# Mutating a helical minibinder against a nuclear transport factor 2 family protein

The target was a nuclear transport factor 2 family protein from Cytophagales, possibly a single domain of the full protein.

Target sequence: MKILLLLLFLPFAGFAQTMEASPEDEAGIMQAVDDLFEGMKKADAAAVRKAFAPMATLQSVVNKDGKVSVRNEPIEGFATSIGKAKPGDLNEVIDPYQIMVDGDLATAFIPYKFFLKDQRHHCGANAFTLVRLNNVWKIQAIIDTRRECVD

Starting minibinder, 91 residues: HRRSQRELRRERRELLRRMREALERYERLPDVTDEAWAAHENFELLYLADAADTDEDNIDEEWVDNFEELLEDFLRAIEENEAEERRRRQQ

Structure prediction before any mutation:
């Protein structure tokens, strides 16, 4: 009697797929990010507001003279200020990014360069948290850095 | 009513003077609130845009009005920051 034959390995298929963005998920996530940056470039306060989920947060990591702190910026105030810019003046250009997905939750780490009137102003990275709400990806949180660009 | 270029130059010079006073007041804040920080960042961004685009012979009326609005928002945020500091010291 071979009782040892009952100890078969279970398949581990599928674990890697829960973290990797499908092409459809990546396209939807990047559409949400692009909607924000296009709204900023157009100086369109309503488009900027619309890119965010309800109760979303916008934060910045600030380093002043070696002291690190985190600042909160209300979304409404941010959007209103963007609406006062001249269309075309505010241009955020992204570098190669990374996305992780688990169902209706995503994170995206997106290095960027910010241009003001076609002149490089600062660099940094955006850490996005996104949620899929009614089959549409929305921005739930941004925390960024702003630093001198390295040539 | 459309303002003359002479009026716009005068208004811009006055706004820049008020801006310098506001920046000095901001730098003296002991504990900057998030609201004052955000107002400062937004105002500074558009001030740099003006510096890049200045033509005193062709001042944009809409730009002068937007500059004044952002400066007033910044001053209000500074005022609220100072009021919060006074309240903390009274507790």
């Amino acid at each position: 009697m071979k009782i040892l034959l009952l100890l078969l390995f279970l398949p581990f298929a599928g674990f890697a797929q829960t973290m990797e963005a499908s092409p459809e998920d990546e396209a939807g996530i990047m559409q949400a990010v692009d909607d924000l940056f296009e709204g900023m470039k157009k100086a369109d306060a309503a488009a900027v507001r619309k890119a965010f989920a309800p109760m979303a947060t916008l934060q910045s990591v600030v380093n002043k003279d070696g002291k690190v702190s985190v600042r909160n910026e209300p979304i409404e105030g941010f959007a209103t200020s963007i609406g006062k810019a001249k269309p075309g003046d505010l241009n955020e250009v992204i570098d190669p990014y990374q996305i992780m997905v688990d169902g209706d939750l995503a994170t995206a780490f997106i290095p960027y360069k910010f241009f003001l009137k076609d002149q490089r102003h600062h660099c940094g990275a955006n850490a996005f948290t996104l949620v899929r709400l009614n089959n549409v990806w929305k921005i739930q949180a941004i925390i960024d850095t702003r630093r001198e660009c390295v040539d | 009513h459309r303002r003359s270029q002479r009026e716009l130059r005068r208004e811009r010079r006055e706004l820049l003077r008020r801006m310098r006073e506001a920046l000095e007041r901001y730098e003296r804040l002991p504990d900057v609130t998030d609201e004052a920080w955000a107002a400062h960042e937004n105002f500074e961004l558009l001030y740099l845009a003006d510096a890049a685009d200045t033509d005193e012979d062709n001042i944009d009326e809409e730009w002068v009005d937007n500059f004044e609005e952002l400066l007033e928002d910044f001053l209000r945020a500074i005022e609220e920051n100072e009021a919060e500091e006074r309240r903390r010291r009274q507790q």

The target's site combined strand residues, including V62, R71, E73 and R146, with a helix carrying F78, S81 and K84. L90, F114 and L116 offered a hydrophobic patch, and loops added K86 and K117. The starting binder met this surface mainly through helix 2, with help from the flanking loops and helix 3. All structures and outcomes here were computed, and none was tested experimentally.

Each variant was made from, and compared with, the best design so far, called the incumbent.

## E27W, N42S and L70Y

The variant with E27W, N42S and L70Y was predicted to bind far worse than the start. Binder N42, in helix 2, had hydrogen-bonded to target E73 and S81, while L70, in helix 3, had rested against target K84. Binder E27, in helix 1, had no stable contact. Serine may have been too short to replace asparagine, but the variant could not be placed reliably, so the cause stayed uncertain.

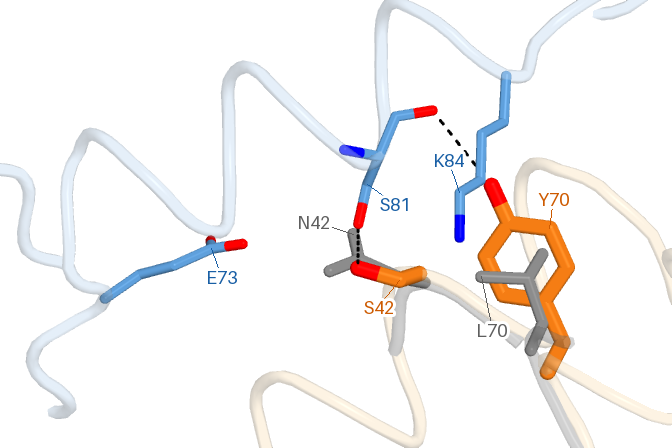
Binder N42S and L70Y near target E73, S81 and K84, with old side chains in gray, new ones in orange and target residues in blue. Only one of the repeated predictions is pictured each time, with dashes for its possible hydrogen bonds; the description keeps to bonds found in a majority of the models.

## W63L and A83E

W63L and A83E were predicted to strengthen binding, and both were carried into a new incumbent. Neither helix 3 position contacted the target consistently, before or after. Elsewhere, binder V32 gained packing against target R71, while binder D53 came near the like-charged target D89. These mixed, indirect changes did not clearly explain the gain.

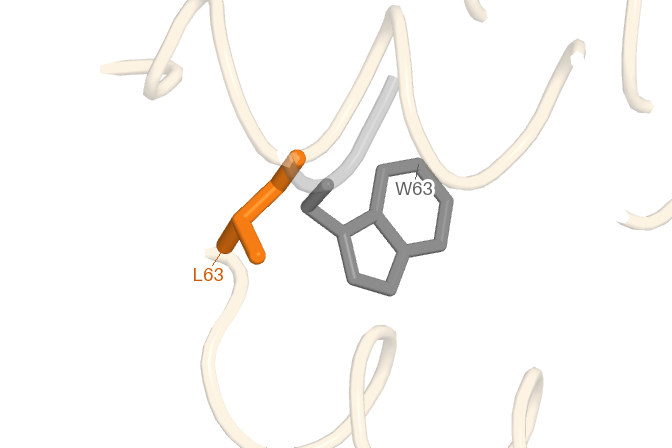
The binder's W63L mutation, with no target residue near enough to draw.

## D34H, A38R and A49W

With D34H, A38R and A49W, all in helix 2, predicted affinity decreased sharply. Binder D34 had formed a salt bridge with target R71 and a hydrogen bond to the backbone of target N72. The binder's small A38 and A49 had fitted against target E73 and L116, respectively. No dependable pose emerged, though losing a charge pair while crowding two close contacts was a plausible cause.

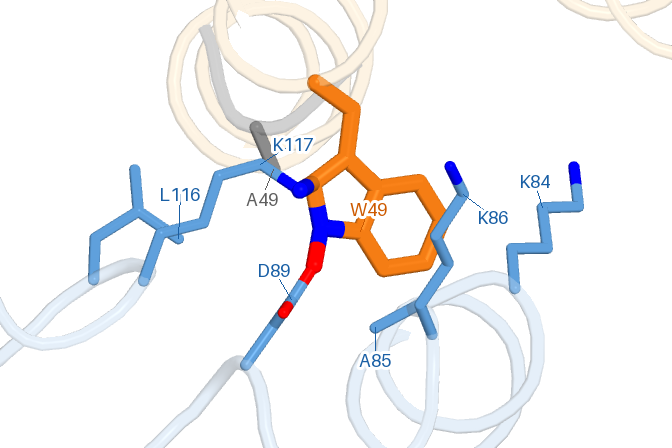
Binder A49W with target K84, A85, K86, D89, L116 and K117.

## V32E, T33D and A52S

V32E, T33D and A52S were expected to reduce affinity. In the binder's loop, E32 kept valine's backbone hydrogen bond to target R71 and traded packing for salt bridges with target K64 and R71. Binder residue 33 remained marginal, and S52 only grazed target K117, against which alanine had packed. Exposed salt bridges often repay little of their desolvation cost, so they may not have offset the lost packing.

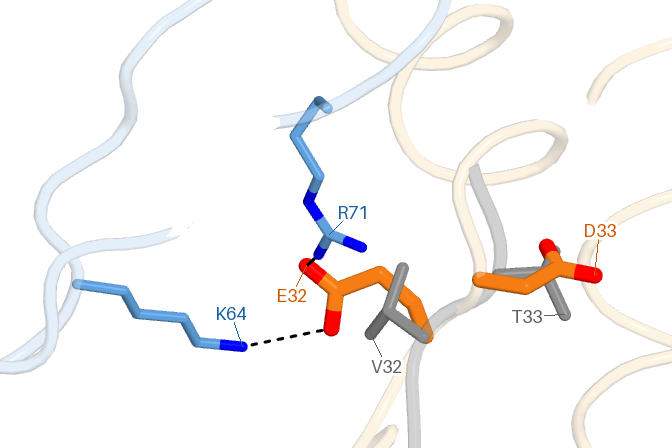
Binder V32E and T33D beside target K64 and R71.

## V32Y, E41Q and N66W

The combination of V32Y, E41Q and N66W was predicted to be highly damaging. Binder Y32 lay against target V62 and K64, and W66 reached target K84. However, the salt bridge from binder E41 to target R146 became a neutral hydrogen bond. Binder N42 also lost its hydrogen bond to target E73, and binder D73 its salt bridge to target K84. These losses may have outweighed the gains, which included a salt bridge from binder E44 to target R146.

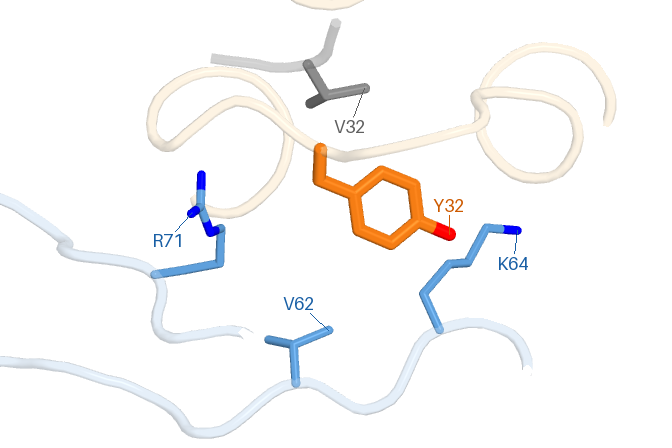
Binder V32Y with target V62, K64 and R71.

## V32P, T33S and N42G

V32P, T33S and N42G were predicted to weaken binding. Binder P32 preserved the backbone hydrogen bond to target R71, and S33 hardly reached that residue. Binder G42 gave up asparagine's contacts with target E73 and S81, while A52 and D53 lost their hold on target K117. Glycine removes a side chain and tends to destabilize helices, making it a reasonable but unproven suspect.

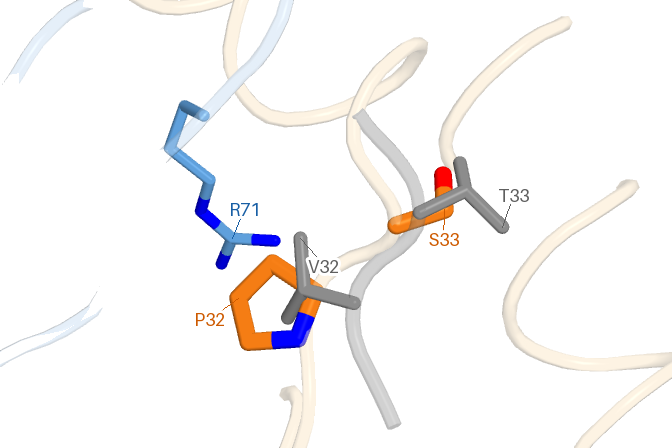
Binder V32P and T33S next to target R71.

## D34L, N42S and L45P

The variant carrying D34L, N42S and L45P was predicted to bind much worse. In the incumbent, D34 and N42 supplied polar contacts, and L45 nestled among target L90, F114, L116 and H121. The variant's placement was too uncertain to assign contacts. Proline may have disrupted helix 2 at the hydrophobic patch, and leucine could not reproduce the salt bridge to target R71.

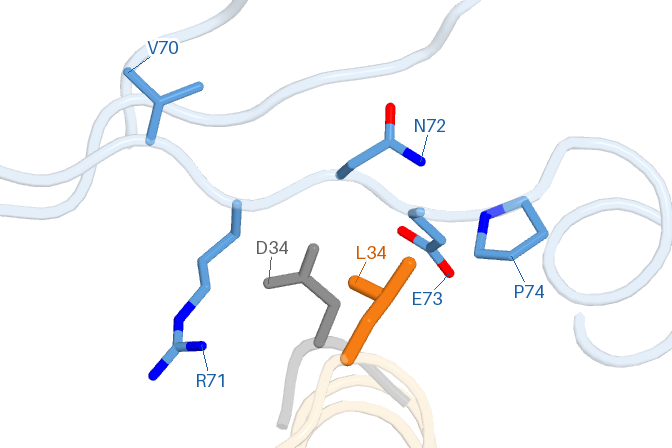
Binder D34L, overlaid on the earlier design's pose, near target R71, N72 and E73.

## V32Q, W37Y and A49W

V32Q, W37Y and A49W were expected to reduce affinity greatly. Binder Q32 kept the backbone hydrogen bond, and Y37 still met target V62 and R71 but missed S60, which tryptophan had reached. Binder W49 leaned on target K117 instead of L116. The pose shifted, and binder L45 also lost target L116, while D53 lost its salt bridge to target K86. Bulk at position 49 may have pushed the helix off its seat.

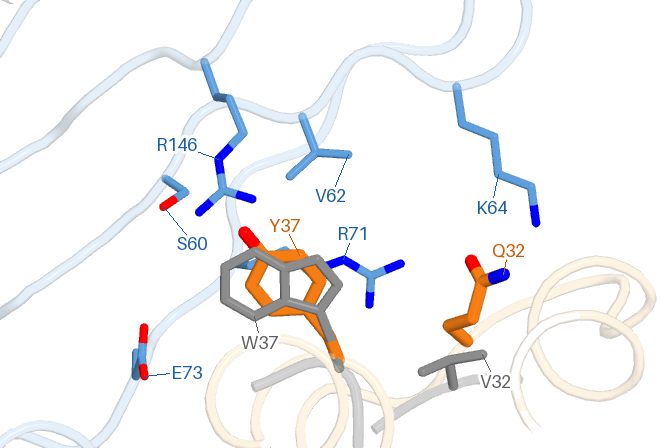
Binder W37Y and V32Q among target residues including S60, V62, K64 and R71.

## V32P, A39L and F67Q

With V32P, A39L and F67Q, predicted affinity increased, and this variant became the incumbent. Binder P32 retained the backbone hydrogen bond to target R71, L39 just brushed target S81, and Q67 had no lasting contact. Binder L46 gained packing against target K84 and L90, as did A49 against target K117, although D34 and N42 each lost some contacts.

Helix 2 may have settled more favorably. Since V32P had also appeared in a rejected variant, proline alone could not be credited.

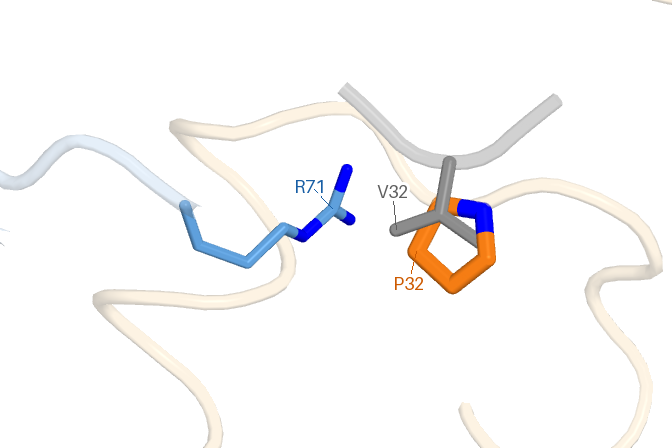
Binder V32P beside target R71.

## P32V, A38S and L39E

P32V, A38S and L39E were predicted to be damaging. The restored binder V32 kept the backbone hydrogen bond, S38 added a hydrogen bond to target E73, and E39 skimmed target S81 as leucine had. The contacts did not explain the decline, and an extra hydrogen bond was evidently no guarantee of improvement.

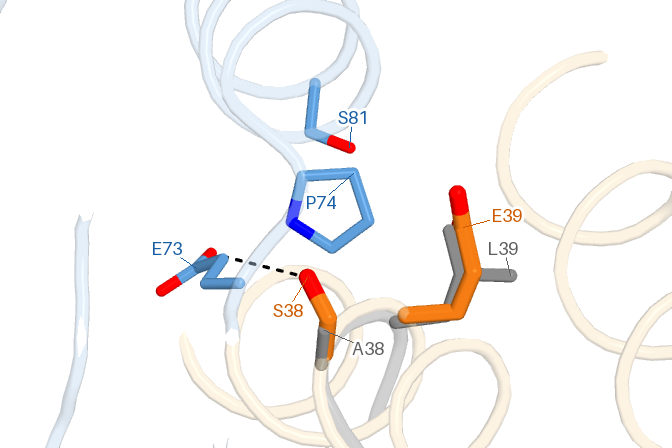
Binder A38S and L39E with target E73, P74 and S81.

## D34L, L46Y and L48F

D34L, L46Y and L48F were predicted to weaken binding severely. Binder D34 had bonded to target R71 and N72, L46 had fitted against target K84, A85 and L90, and L48 had been peripheral. No trustworthy pose was found for the variant. Removing the aspartate again was one possible cause, and forcing an aromatic ring into the space of L46 was another.

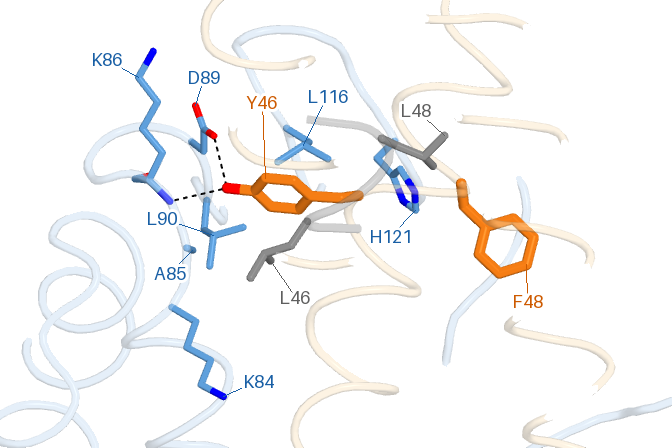
Binder L46Y and L48F near target residues including K84, A85, L90, L116 and H121.

## D34Y and N42L

After D34Y and N42L, predicted affinity decreased steeply. Binder Y34 rested on target N72 but lacked aspartate's hydrogen bond to it and the salt bridge to target R71. Binder L42 packed against target S81 and I82 without the hydrogen bond to E73, and binder L46 lost target K84. The result fitted a need for aspartate at position 34, although the two mutations were not separated.

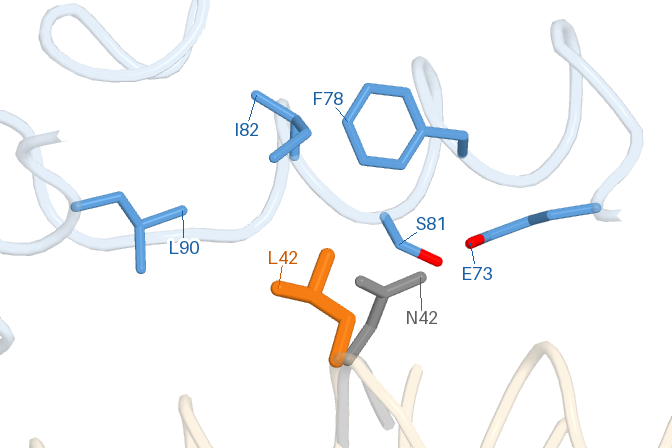
Binder N42L with target E73, F78, S81, I82 and L90.

## D34L, L45I and L46W

The variant with D34L, L45I and L46W was predicted to bind far worse. Binder L45 had contacted target F114, L116 and H121, with L46 alongside on target K84, A85 and L90. The new contacts could not be read with confidence. Reshaping both leucines while removing the charge partner of target R71 probably disturbed two parts of the interface at once.

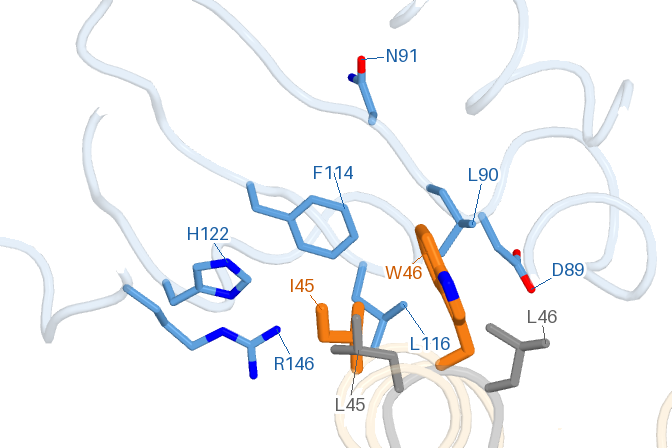
Binder L46W and L45I, superimposed on the earlier design's pose, near target L90, F114 and L116.

## N42V, D50W and E80R

N42V, D50W and E80R were expected to enhance affinity, and all three entered the incumbent. Binder V42 gave up the hydrogen bond to target E73 but kept packing against target S81 and reached F78. Binder W50 and R80 made no persistent target contact, while Q67 gained a hydrogen bond to the backbone of target K84. A compact nonpolar side chain plausibly suited the phenylalanine ring, though indirect effects of the other mutations remained possible.

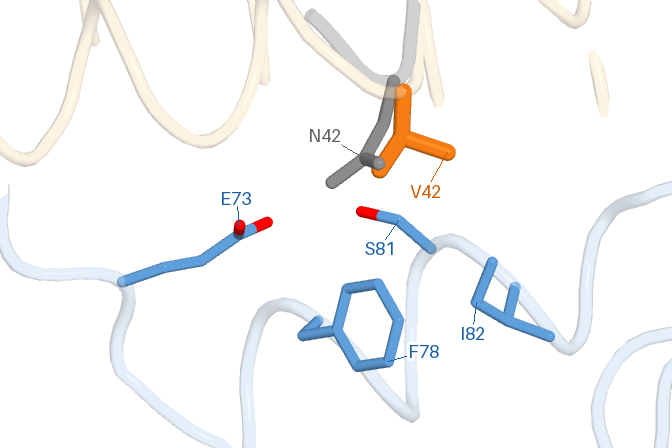
Binder N42V with target E73, F78, S81 and I82.

## L48S, L63D and E69K

L48S, L63D and E69K were predicted to be strongly damaging. Binder L63 had by now come to rest against target K86, which D63 scarcely touched despite its opposite charge. Binder K69 still met target K84, but brought positive charges together, and S48 stayed peripheral. Binder L45 lost target L116, L46 lost target K84, and T33 lost a backbone hydrogen bond to target R71, suggesting loosening across the interface.

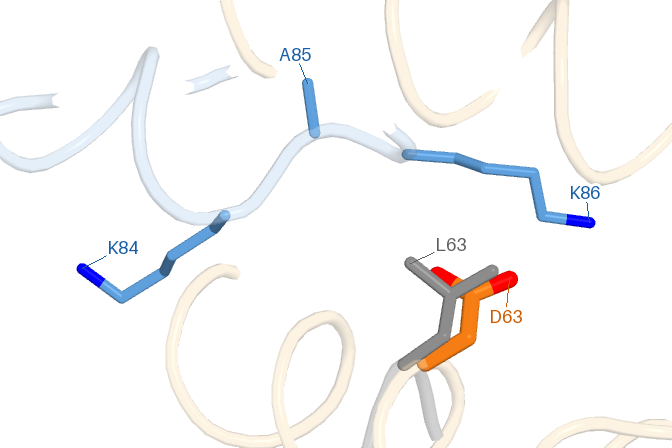
Binder L63D beside target K84, A85 and K86.

## T33D, L46I and N66D

With T33D, L46I and N66D, the design was predicted to bind much worse. Binder T33 had made a backbone hydrogen bond with target R71, and both L46 and N66 had lain against target K84. The variant had no reliable pose to compare. Isoleucine branches closer to the backbone than leucine and may have fitted poorly, but either new aspartate could also have contributed.

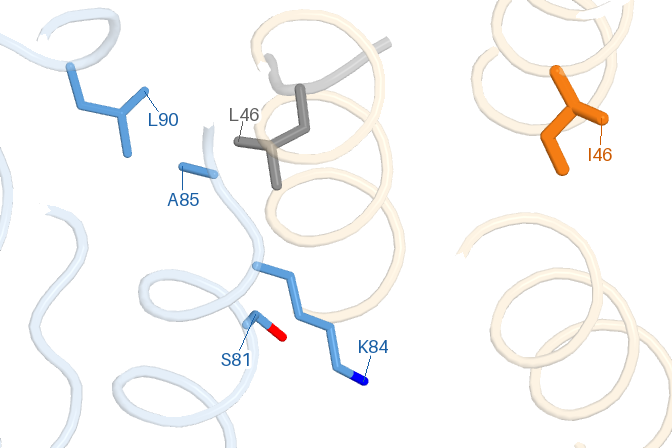
Binder L46I, placed on the earlier design's pose, with target S81, K84, A85 and L90.

## A38H, V42H and N66Q

A38H, V42H and N66Q were predicted to weaken binding greatly. Binder H38 still touched target E73, and Q66 still touched target K84. Binder H42 kept target F78 and S81 while adding packing and a hydrogen bond with E73. Farther away, binder T33 lost its bond to target R71, and L70 lost target S81. Two larger side chains a helical turn apart may have propped the binder away from the surface.

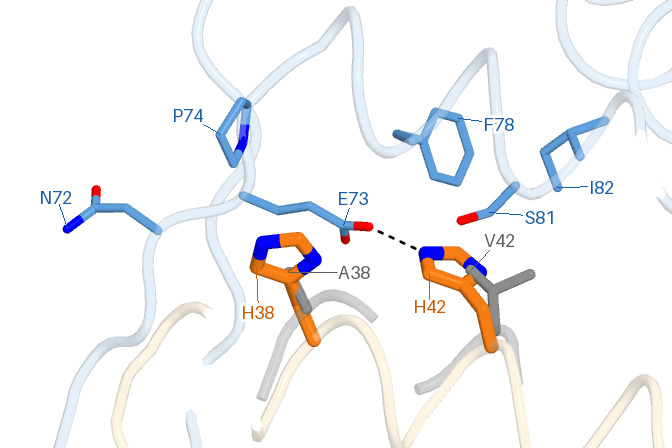
Binder V42H and A38H among target residues including E73, F78, S81 and I82.

## The design with V32P, A39L, N42V, D50W, W63L, F67Q, E80R and A83E

The best design overall was the incumbent formed by adding N42V, D50W and E80R. It was predicted to bind far better than the start, and its interface was modelled with confidence.

Final sequence: HRRSQRELRRERRELLRRMREALERYERLPDPTDEAWALHEVFELLYLAWAADTDEDNIDEELVDNQEELLEDFLRAIERNEEEERRRRQQ

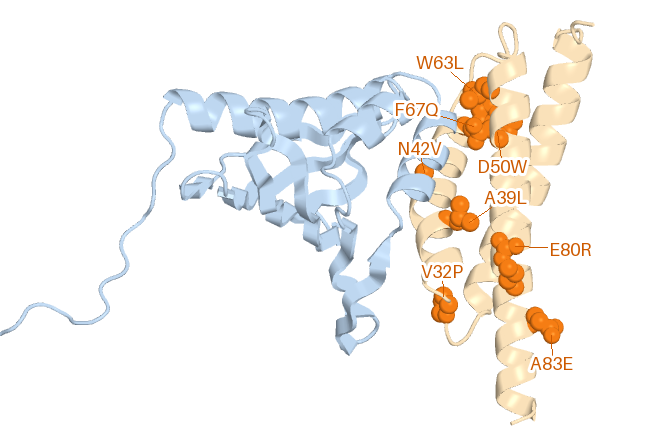
The whole final complex, with the target in pale blue, the binder in pale orange and side chains that differ from the start as orange spheres.

## What the target wanted from a binder

The predictions favored an interface carried by binder helix 2. At one end, D34 paired with target R71 and hydrogen-bonded to N72, while the large aromatic W37 covered target S60, V62 and R71. Binder P32 and T33 added backbone hydrogen bonds to target R71, and the acidic E41 and D53 paired with target R146 and K86.

In the middle, the favored side chains were nonpolar and closely sized: valine at binder position 42 against target F78 and S81, leucine at 45 against target F114, L116 and H121, leucine at 46 against target K84, A85 and L90, and alanines at 38 and 49. On binder helix 3, L63 met target K86, while N66, Q67, E69 and L70 gathered around target K84.

The predictions disfavored variants that replaced binder D34, W37, E41, L45 or L46, enlarged A38 or A49, put aspartate at 33 or 63, or put lysine at 69. Because mutations always came in groups, these preferences were inferences from combinations. Added salt bridges and hydrogen bonds did not ensure higher predicted affinity, and preserving the close fit of helix 2 appeared to matter more.